# Reading the interface between a minibinder and a FeoA family protein

The starting design was a largely helical minibinder of 89 residues, and its target was a FeoA family protein from Vibrionaceae. The design had no settled place on the target, as no arrangement of the two chains was predicted with confidence. All structures and effects on binding described here came from computational prediction, not from experiment.

Target sequence, possibly a single domain of the protein: MFGFFKKNKEKHSQQDQQKTLFGAALHTEHKIKQIRQEDQEMAYFLNTLGCFEGEPVTIVSVLSDTYVISVKDARYSIDSDLAKTVVLY

Starting design: QEEEEERRRRRRRILRILLAAAFFYAELMKNGKFPEYLKTMSKKQLKKNLENIERFIEIIKEYMGDDEKLQIYYESLKIVRIAFKKAIQ

The predicted pose of the binder on its target:
């Protein structure tokens, strides 16, 4: 019931079930699978930071709505909405 | 027309990242966790991030005008800059 209850009780999209930086384990090297294109301006911006398929990314810290990520040895602060656009393997 | 809209989107992207960074550091200082955060970085990483902080300070100074919230973040970033410089030494 628990697993099936979740599917029926809350609206789930395919994106909500995909692993993203939002809520991902901290201090663990993740591998970027893709960047969601719903907001093309923000997706382009993440690309300028070095966020591409196959690129390692680590969450250094999460404070409130802010994720501090490390890409290519540089740390960037992004909000949770941006973190949700970074899909992981 | 197209140039004006592109300039507005670029400004919005830049400010979103600057505000996230300023908010993150302000929260760390408020919670007394800033010294611990600095210890998570090597000197190489501290220097890289100090370069970004210097850039953020200059950009927010350009955009802040009379915006009281941005002025507060600007002052906070200047304090953060000092702390990073001390950690590098």
């Amino acid at each position: 019931m628990f697993g099936f209850f979740k599917k029926n009780k809350e609206k789930h999209s395919q994106q909500d079930q995909q692993k993203t930086l939002f809520g991902a384990a901290l201090h663990t090297e993740h591998k970027i699978k893709q960047i969601r294109q719903e907001d093309q301006e923000m997706a382009y911006f993440l690309n300028t930071l070095g966020c591409f398929e196959g690129e390692p990314v680590t969450i250094v810290s999460v404070l409130s709505d802010t994720y501090v990520i490390s890409v290519k040895d540089a740390r960037y602060s992004i909000d949770s909405d941006l973190a949700k656009t970074v899909v992981l393997y | 027309q197209e140039e004006e809209e592109e300039r507005r989107r670029r400004r919005r992207r830049i400010l979103r990242i600057l505000l996230a960074a300023a908010f993150f550091y302000a929260e760390l200082m408020k919670n007394g966790k800033f010294p611990e955060y600095l210890k998570t970085m090597s000197k190489k990483q501290l220097k890289k991030n100090l370069e970004n902080i210097e850039r953020f300070i200059e950009i927010i100074k350009e955009y802040m005008g009379d915006d009281e919230k941005l002025q507060i973040y600007y002052e906070s970033l200047k304090i953060v800059r000092i702390a990073f410089k001390k950690a590098i030494q």

Each variant was built on and compared with the parent, meaning the best design up to that point. Substitutions always refer to the binder.

## Variant 1: Arg16Ala + Glu27Ala

Arg16Ala + Glu27Ala gave a poorer predicted binder, and the starting design remained the parent. Two charged side chains in the first helix were cut back to methyl groups. Neither design had a trustworthy pose, so the decline could not be traced to a contact or to either substitution.

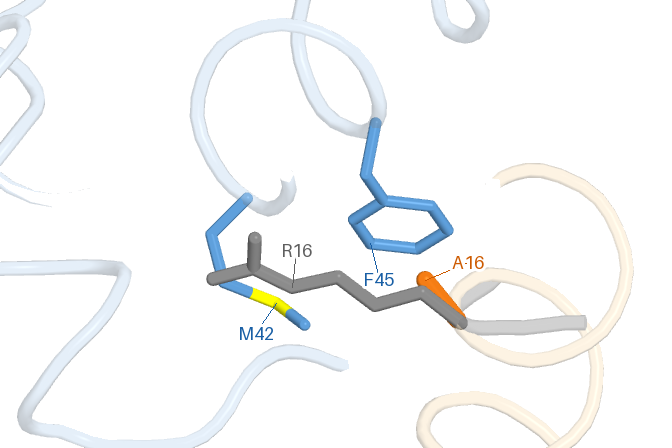
Arg16Ala near target Met42 and Phe45, with the old binder laid onto the new pose; the old side chain is gray, the new one orange and the target's residues blue. The close-ups each come from a single predicted structure, whose polar contacts are dashed; a bond that most other predictions lack is treated as absent in the text.

## Variant 2: Leu28Phe

With Leu28Phe, the design was a poorer predicted binder and was set aside. The substitution put a larger, aromatic side chain on the first helix, but the placement stayed uncertain and offered no explanation.

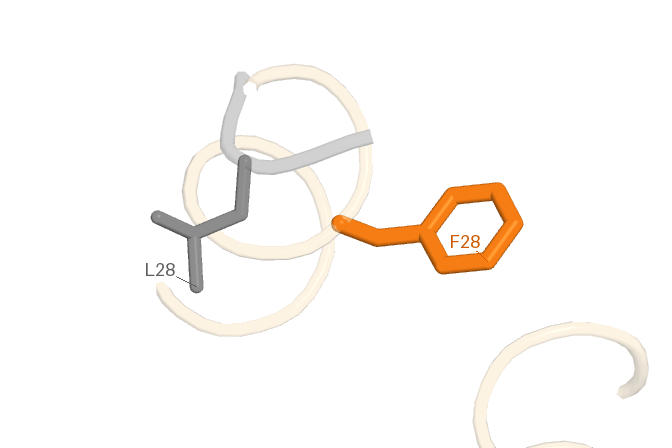
Leu28Phe, with the old binder laid onto the new pose and no target residue close enough to be drawn.

## Variant 3: Ala20Gln + Lys48Asn + Asn49Glu

Ala20Gln + Lys48Asn + Asn49Glu left predicted binding about the same, and the parent was kept. The first helix gained an amide and the third became more negative. With the binder still unplaced, this said little about what these positions would need in a defined interface.

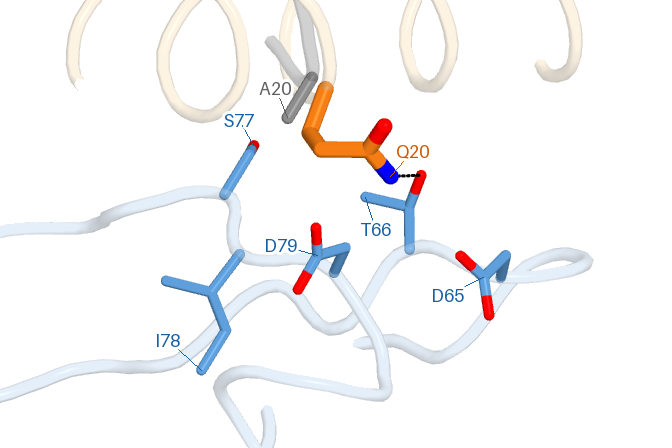
Ala20Gln beside target Asp65, Thr66, Ser77, Ile78 and Asp79.

## Variant 4: Arg13Lys

The Arg13Lys variant was neither a better nor a poorer predicted binder, and it was not adopted. This conservative exchange in the first helix preserved a long, positive side chain, and the pose remained unresolved.

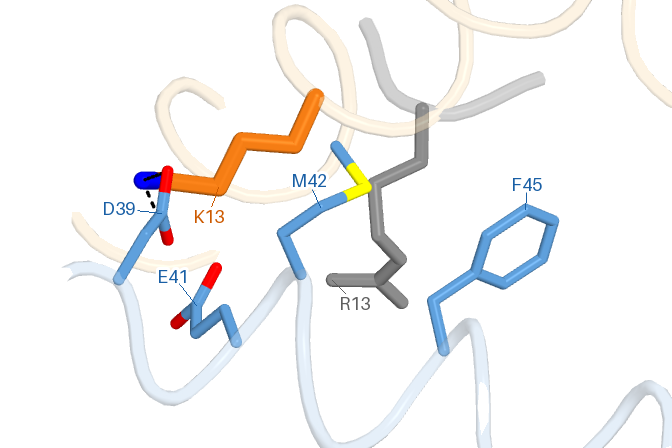
Arg13Lys with target Asp39, Glu41, Met42 and Phe45.

## Variant 5: Ala21Met

Ala21Met made no appreciable difference to predicted binding, so the parent stood. Methionine added flexible hydrophobic bulk to the first helix without giving the binder a definite site.

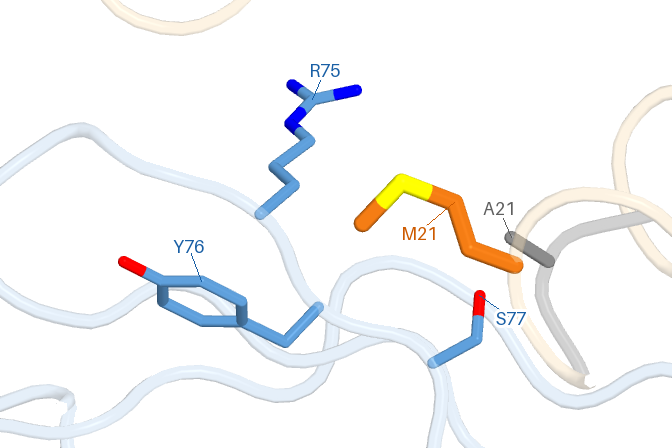
Ala21Met near target Arg75, Tyr76 and Ser77.

## Variant 6: Gln45Glu

Gln45Glu produced a far better predicted binder, which became the parent. For the first time the complex had a confident pose. Glu45, in the third helix, formed a salt bridge with target Arg75, hydrogen-bonded to target Ser70 and lay against target Asp73.

Glutamine and glutamate are almost the same shape, but only glutamate carries a negative charge. Pairing that charge with an arginine on a target strand probably supplied the anchor that fixed the binder's position.

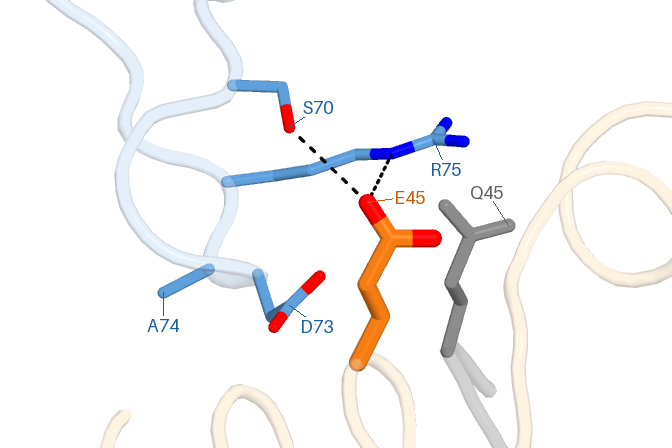
Gln45Glu with target Ser70, Asp73, Ala74 and Arg75.

## Variant 7: Ala20Tyr

Ala20Tyr resulted in a far poorer predicted binder and was discarded. In the parent, Ala20 in the first helix rested on target Ser77. With tyrosine there, the complex no longer had a reliable pose. A broad, rigid ring may have been hard to fit where the helix lay against the target strand.

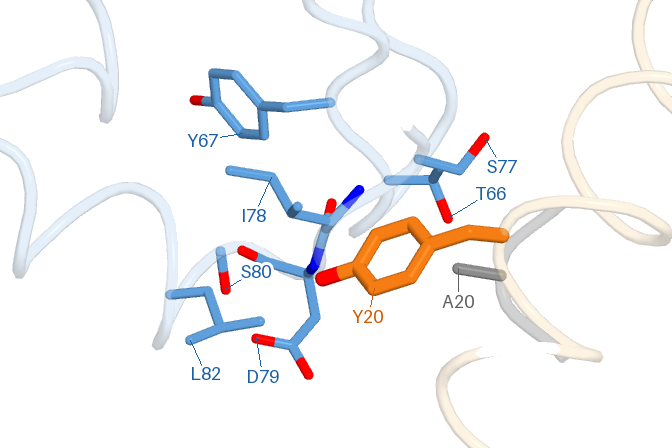
Ala20Tyr laid onto the earlier design's pose, with target Thr66, Tyr67, Ser77, Ile78, Asp79, Ser80 and Leu82.

## Variant 8: Ile17Phe

The Ile17Phe variant was a better predicted binder and took over as parent. Ile17, in the first helix, had packed only against target Phe45. Phe17 kept that contact and also reached target Met42, Leu46, Leu49, Ile78 and Leu82.

These residues formed a hydrophobic pocket between the target's helices and a strand. The ring apparently filled space that isoleucine could not, burying more nonpolar surface.

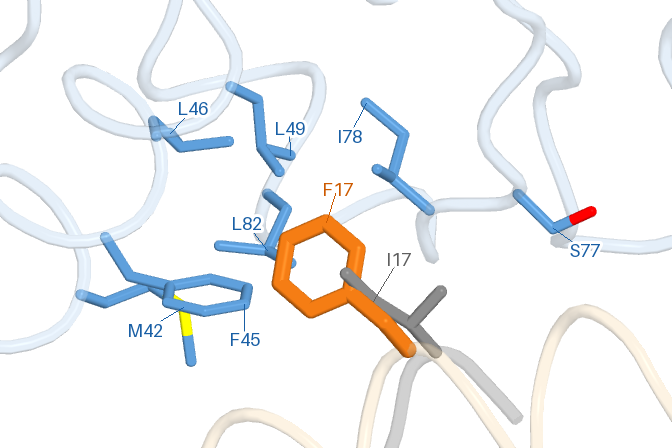
Ile17Phe among target Met42, Phe45, Leu46, Leu49, Ser77, Ile78 and Leu82.

## Variant 9: Met41Tyr

Met41Tyr made the design a far poorer predicted binder, and it was dropped. Both side chains at this loop position packed against target Arg75, while binder Phe17 lost touch with target Leu46. A stiff ring might have shifted the binder where flexible methionine could adapt, but the contacts changed too little to account for so large a decline.

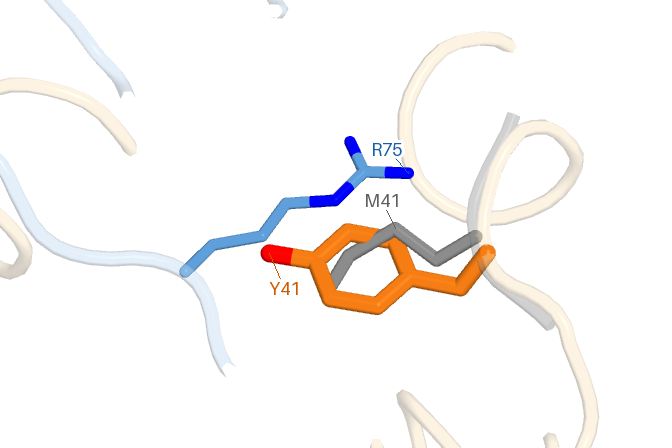
Met41Tyr next to target Arg75.

## Variant 10: Ala20Lys + Ile59Val

Ala20Lys + Ile59Val yielded a better predicted binder, and both substitutions were carried forward. Where alanine had touched only target Ser77, Lys20 lay along target Thr66, Ser77 and Asp79, hydrogen-bonded to Thr66 and formed a salt bridge with target Asp65. Position 59, in the third helix, made no lasting target contact as either residue.

Lysine was the likelier contributor, although it was not tested alone. Unlike the earlier tyrosine, its slender, flexible chain could follow the strand surface and bring a positive charge to an acidic neighborhood.

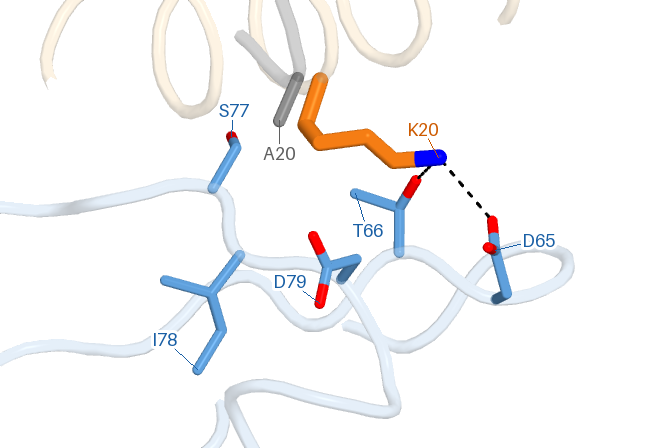
Ala20Lys with target Asp65, Thr66, Ser77, Ile78 and Asp79.

## Variant 11: Lys48Ala

A far poorer predicted binder came from Lys48Ala, so the lysine stayed. Both residues at this third-helix position packed against target Ala74, and the visible changes lay in the binder's first helix. Arg9 and Arg13 lost their salt bridges to target Glu41, while Arg10 gained one. Arg13 also left target Phe45 and met target Asp39.

Lysine's length, or its charge near target Asp73, may have helped hold the binder's orientation. The local contacts alone did not explain the loss.

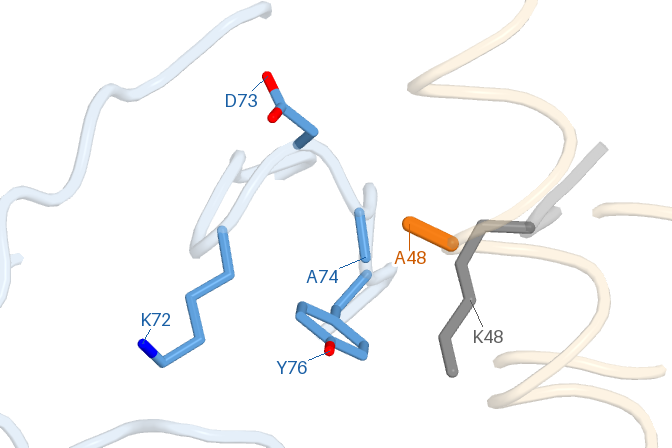
Lys48Ala beside target Lys72, Asp73, Ala74 and Tyr76.

## Variant 12: Ile14Val + Asn49Thr + Asn52Gly

Ile14Val + Asn49Thr + Asn52Gly was a poorer predicted binder and did not replace the parent. In the first helix, Val14 lost isoleucine's contact with target Phe45. In the third, Thr49 preserved asparagine's packing on target Arg75 and its hydrogen bond to that residue's backbone, but Gly52 gave up light contacts with target Arg75 and Tyr76.

Binder Lys48 gained target Asp73, whereas binder Phe17 and Phe24 lost target Tyr76 and Leu63, respectively. Thinner packing, or glycine's tendency to loosen a helix, could have been responsible, but the three effects could not be separated.

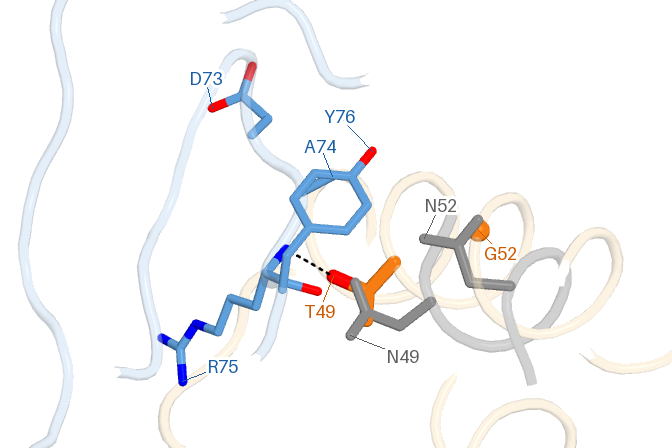
Asn49Thr and Asn52Gly with target Asp73, Ala74, Arg75 and Tyr76.

## Variant 13: Arg10Lys + Arg13Gly + Ala21Asn

Combining Arg10Lys + Arg13Gly + Ala21Asn gave a better predicted binder, which became the new parent. All three lay in the first helix. Position 10 traded a glancing contact with target Phe45 for one with target Glu41. Arg13 had packed on target Glu41, Met42 and Phe45 and formed a salt bridge with Glu41, whereas Gly13 only brushed target Asp39 and Met42. Ala21 had grazed target Ser77, but Asn21 packed against it and hydrogen-bonded to its backbone.

Elsewhere, binder Ile14 gained target Glu41 and Met42, and binder Arg16 left Met42 and formed a salt bridge with target Asp81. The salt bridges from binder Arg9 to target Glu41 and from binder Lys20 to target Asp65 disappeared.

Removing the bulky Arg13 may have let the helix reseat, while asparagine's amide suited the exposed backbone of a strand. No substitution could be credited individually.

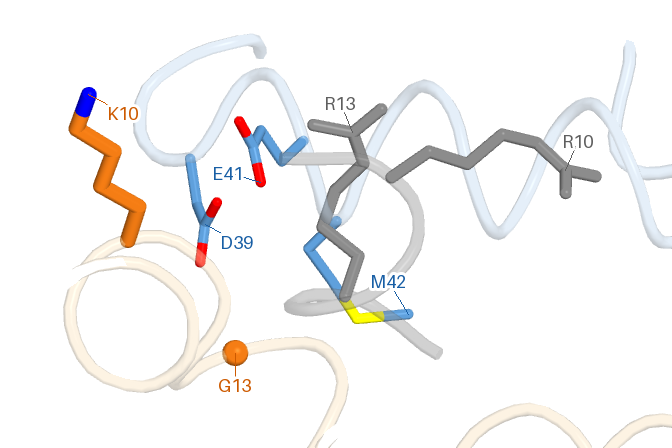
Arg13Gly and Arg10Lys near target Asp39, Glu41 and Met42, with the old binder laid onto the new pose.

## Variant 14: Ile82Glu

Ile82Glu was an essentially equivalent predicted binder and was not retained. Neither residue at this fourth-helix position made a persistent contact with the target, which probably explained why a switch from hydrophobic to charged mattered so little.

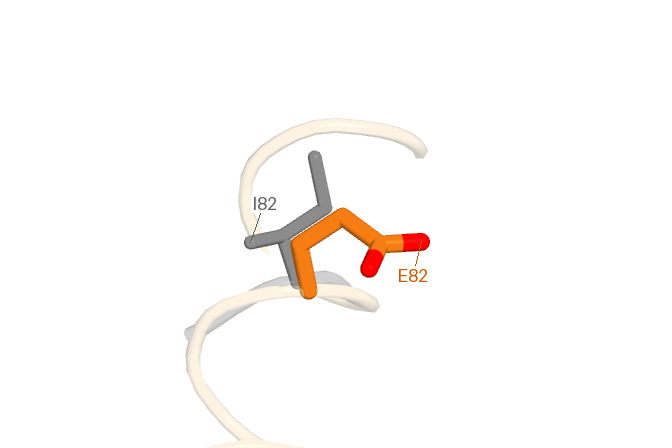
Ile82Glu, with no target residue near enough to be drawn.

## Variant 15: Ile14Leu + Phe24Val

Together, Ile14Leu + Phe24Val made a far poorer predicted binder, and the parent was unchanged. Of isoleucine's contacts with target Glu41, Met42 and Phe45, Leu14 kept only Phe45. Further along the first helix, Val24 still touched target Ser77 but no longer reached target Val68.

Binder Arg16 switched its salt bridges from target Asp79 and Asp81 to target Asp39 and Glu41. Binder Leu18 lost target Phe45, and binder Lys10 met target Tyr44. This pattern suggested that the helix had shifted as its packing loosened, though either substitution could have caused it.

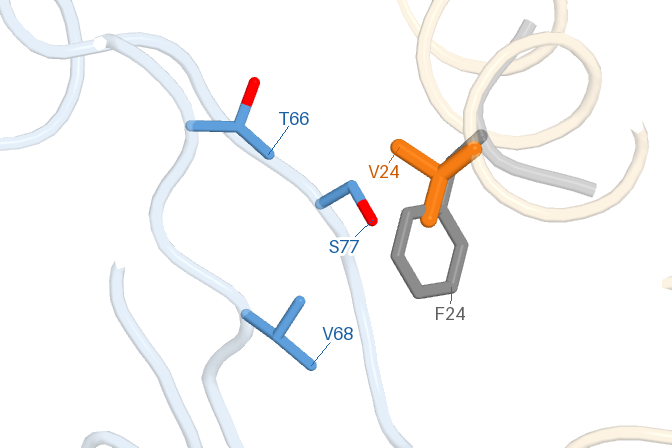
Phe24Val with target Thr66, Val68 and Ser77.

## Variant 16: Phe56Leu

The design carrying Phe56Leu was a far poorer predicted binder and was not kept. From the third helix, Phe56 had packed against target Phe45 and Tyr76, while leucine held on to neither. In the binder's first helix, Ile14 lost target Met42, Leu18 lost target Phe45 and Arg16 lost its salt bridge to target Asp81, although Lys10 gained packing on target Glu41.

Hydrophobicity alone seemed insufficient here. Spanning the two target rings probably required the reach and flat face of an aromatic side chain.

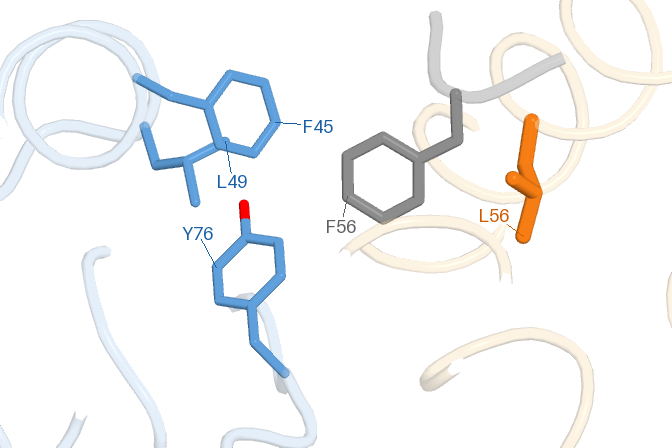
Phe56Leu beside target Phe45, Leu49 and Tyr76.

## Variant 17: Ile14Val

On its own, Ile14Val left predicted binding roughly unchanged, and isoleucine was retained. Val14 lost target Glu41 but still packed on target Met42 and Phe45, so the hydrophobic contacts appeared to be the ones that mattered. This hinted that the other substitutions had caused the decline in variant 12, although that variant had a different parent, in which valine lost Phe45.

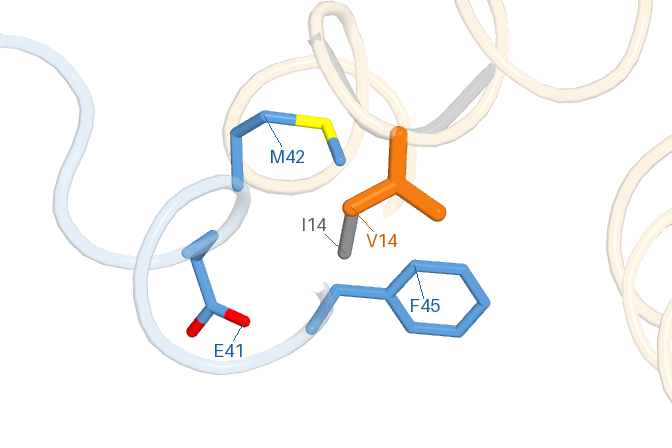
Ile14Val with target Glu41, Met42 and Phe45.

## Variant 18: Val59Pro

Val59Pro led to a far poorer predicted binder and was rejected. Valine's faint contact with target Phe45 vanished. Binder Ile14 lost target Glu41 and Met42, and binder Arg16 lost its salt bridge to target Asp81, while binder Glu45 and Asn49 gained packing on target Arg75.

Proline lacks the backbone NH needed for helical hydrogen bonding. Distortion of the third helix, close to binder Phe56, was a likelier cause than the loss of one marginal contact.

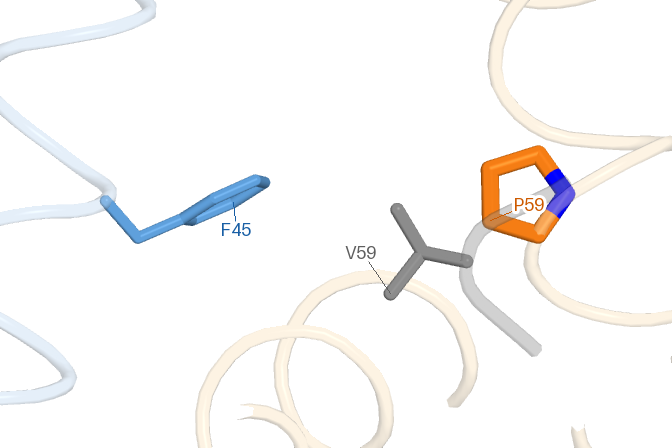
Val59Pro near target Phe45.

## The resulting design

The best design overall was variant 13, carrying Arg10Lys + Arg13Gly + Ile17Phe + Ala20Lys + Ala21Asn + Gln45Glu + Ile59Val. It was a far better predicted binder than the starting design, and its interface was modelled with confidence.

Final sequence: QEEEEERRRKRRGILRFLLKNAFFYAELMKNGKFPEYLKTMSKKELKKNLENIERFIEVIKEYMGDDEKLQIYYESLKIVRIAFKKAIQ

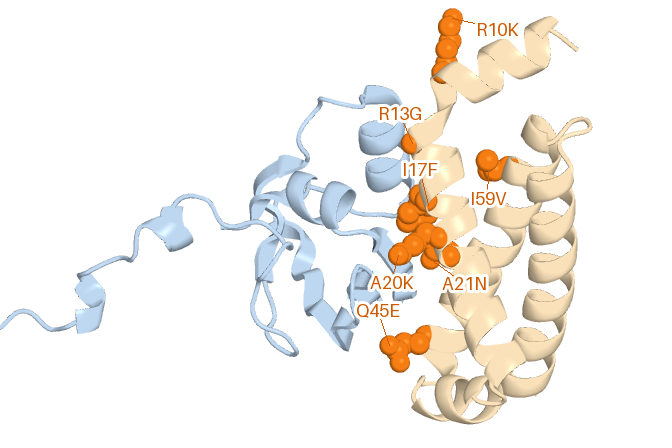
The whole final complex, with the target pale blue, the binder pale orange and the side chains that differ from the start shown as orange spheres.

## What the predictions favored against this target

The predictions favored aromatic packing around target Phe45. Binder Phe17 sat among target Met42, Phe45, Leu49, Tyr76 and Ile78, and binder Phe56 spanned target Phe45 and Tyr76. Smaller aliphatic residues did less well at both positions. Binder Ile14 and Leu18 added to this patch, with valine tolerated at 14, and binder Phe24 covered target Val68.

They also favored complementary charge, most clearly a glutamate at binder position 45 facing target Arg75, which binder Thr40 and Met41 also contacted. Acidic target residues were met by positive binder side chains: Glu41 by Arg11, Asp79 and Asp81 by Arg16, and Asp73 by Lys44, with Lys48 packed alongside.

Along the target's strands, the preferred design used flexible or compact polar side chains. Binder Lys20 hydrogen-bonded to target Thr66, and binder Asn21 and Asn49 to the backbones of target Ser77 and Arg75, though none was tested in isolation.

The substitutions to avoid, by these predictions, were tyrosine at binder position 20 or 41, alanine at 48, leucine at 56, proline at 59 and the pairing of leucine at 14 with valine at 24. Several of these also disturbed distant contacts, suggesting that a side chain had to suit both its own patch of the target and the seating of the whole binder.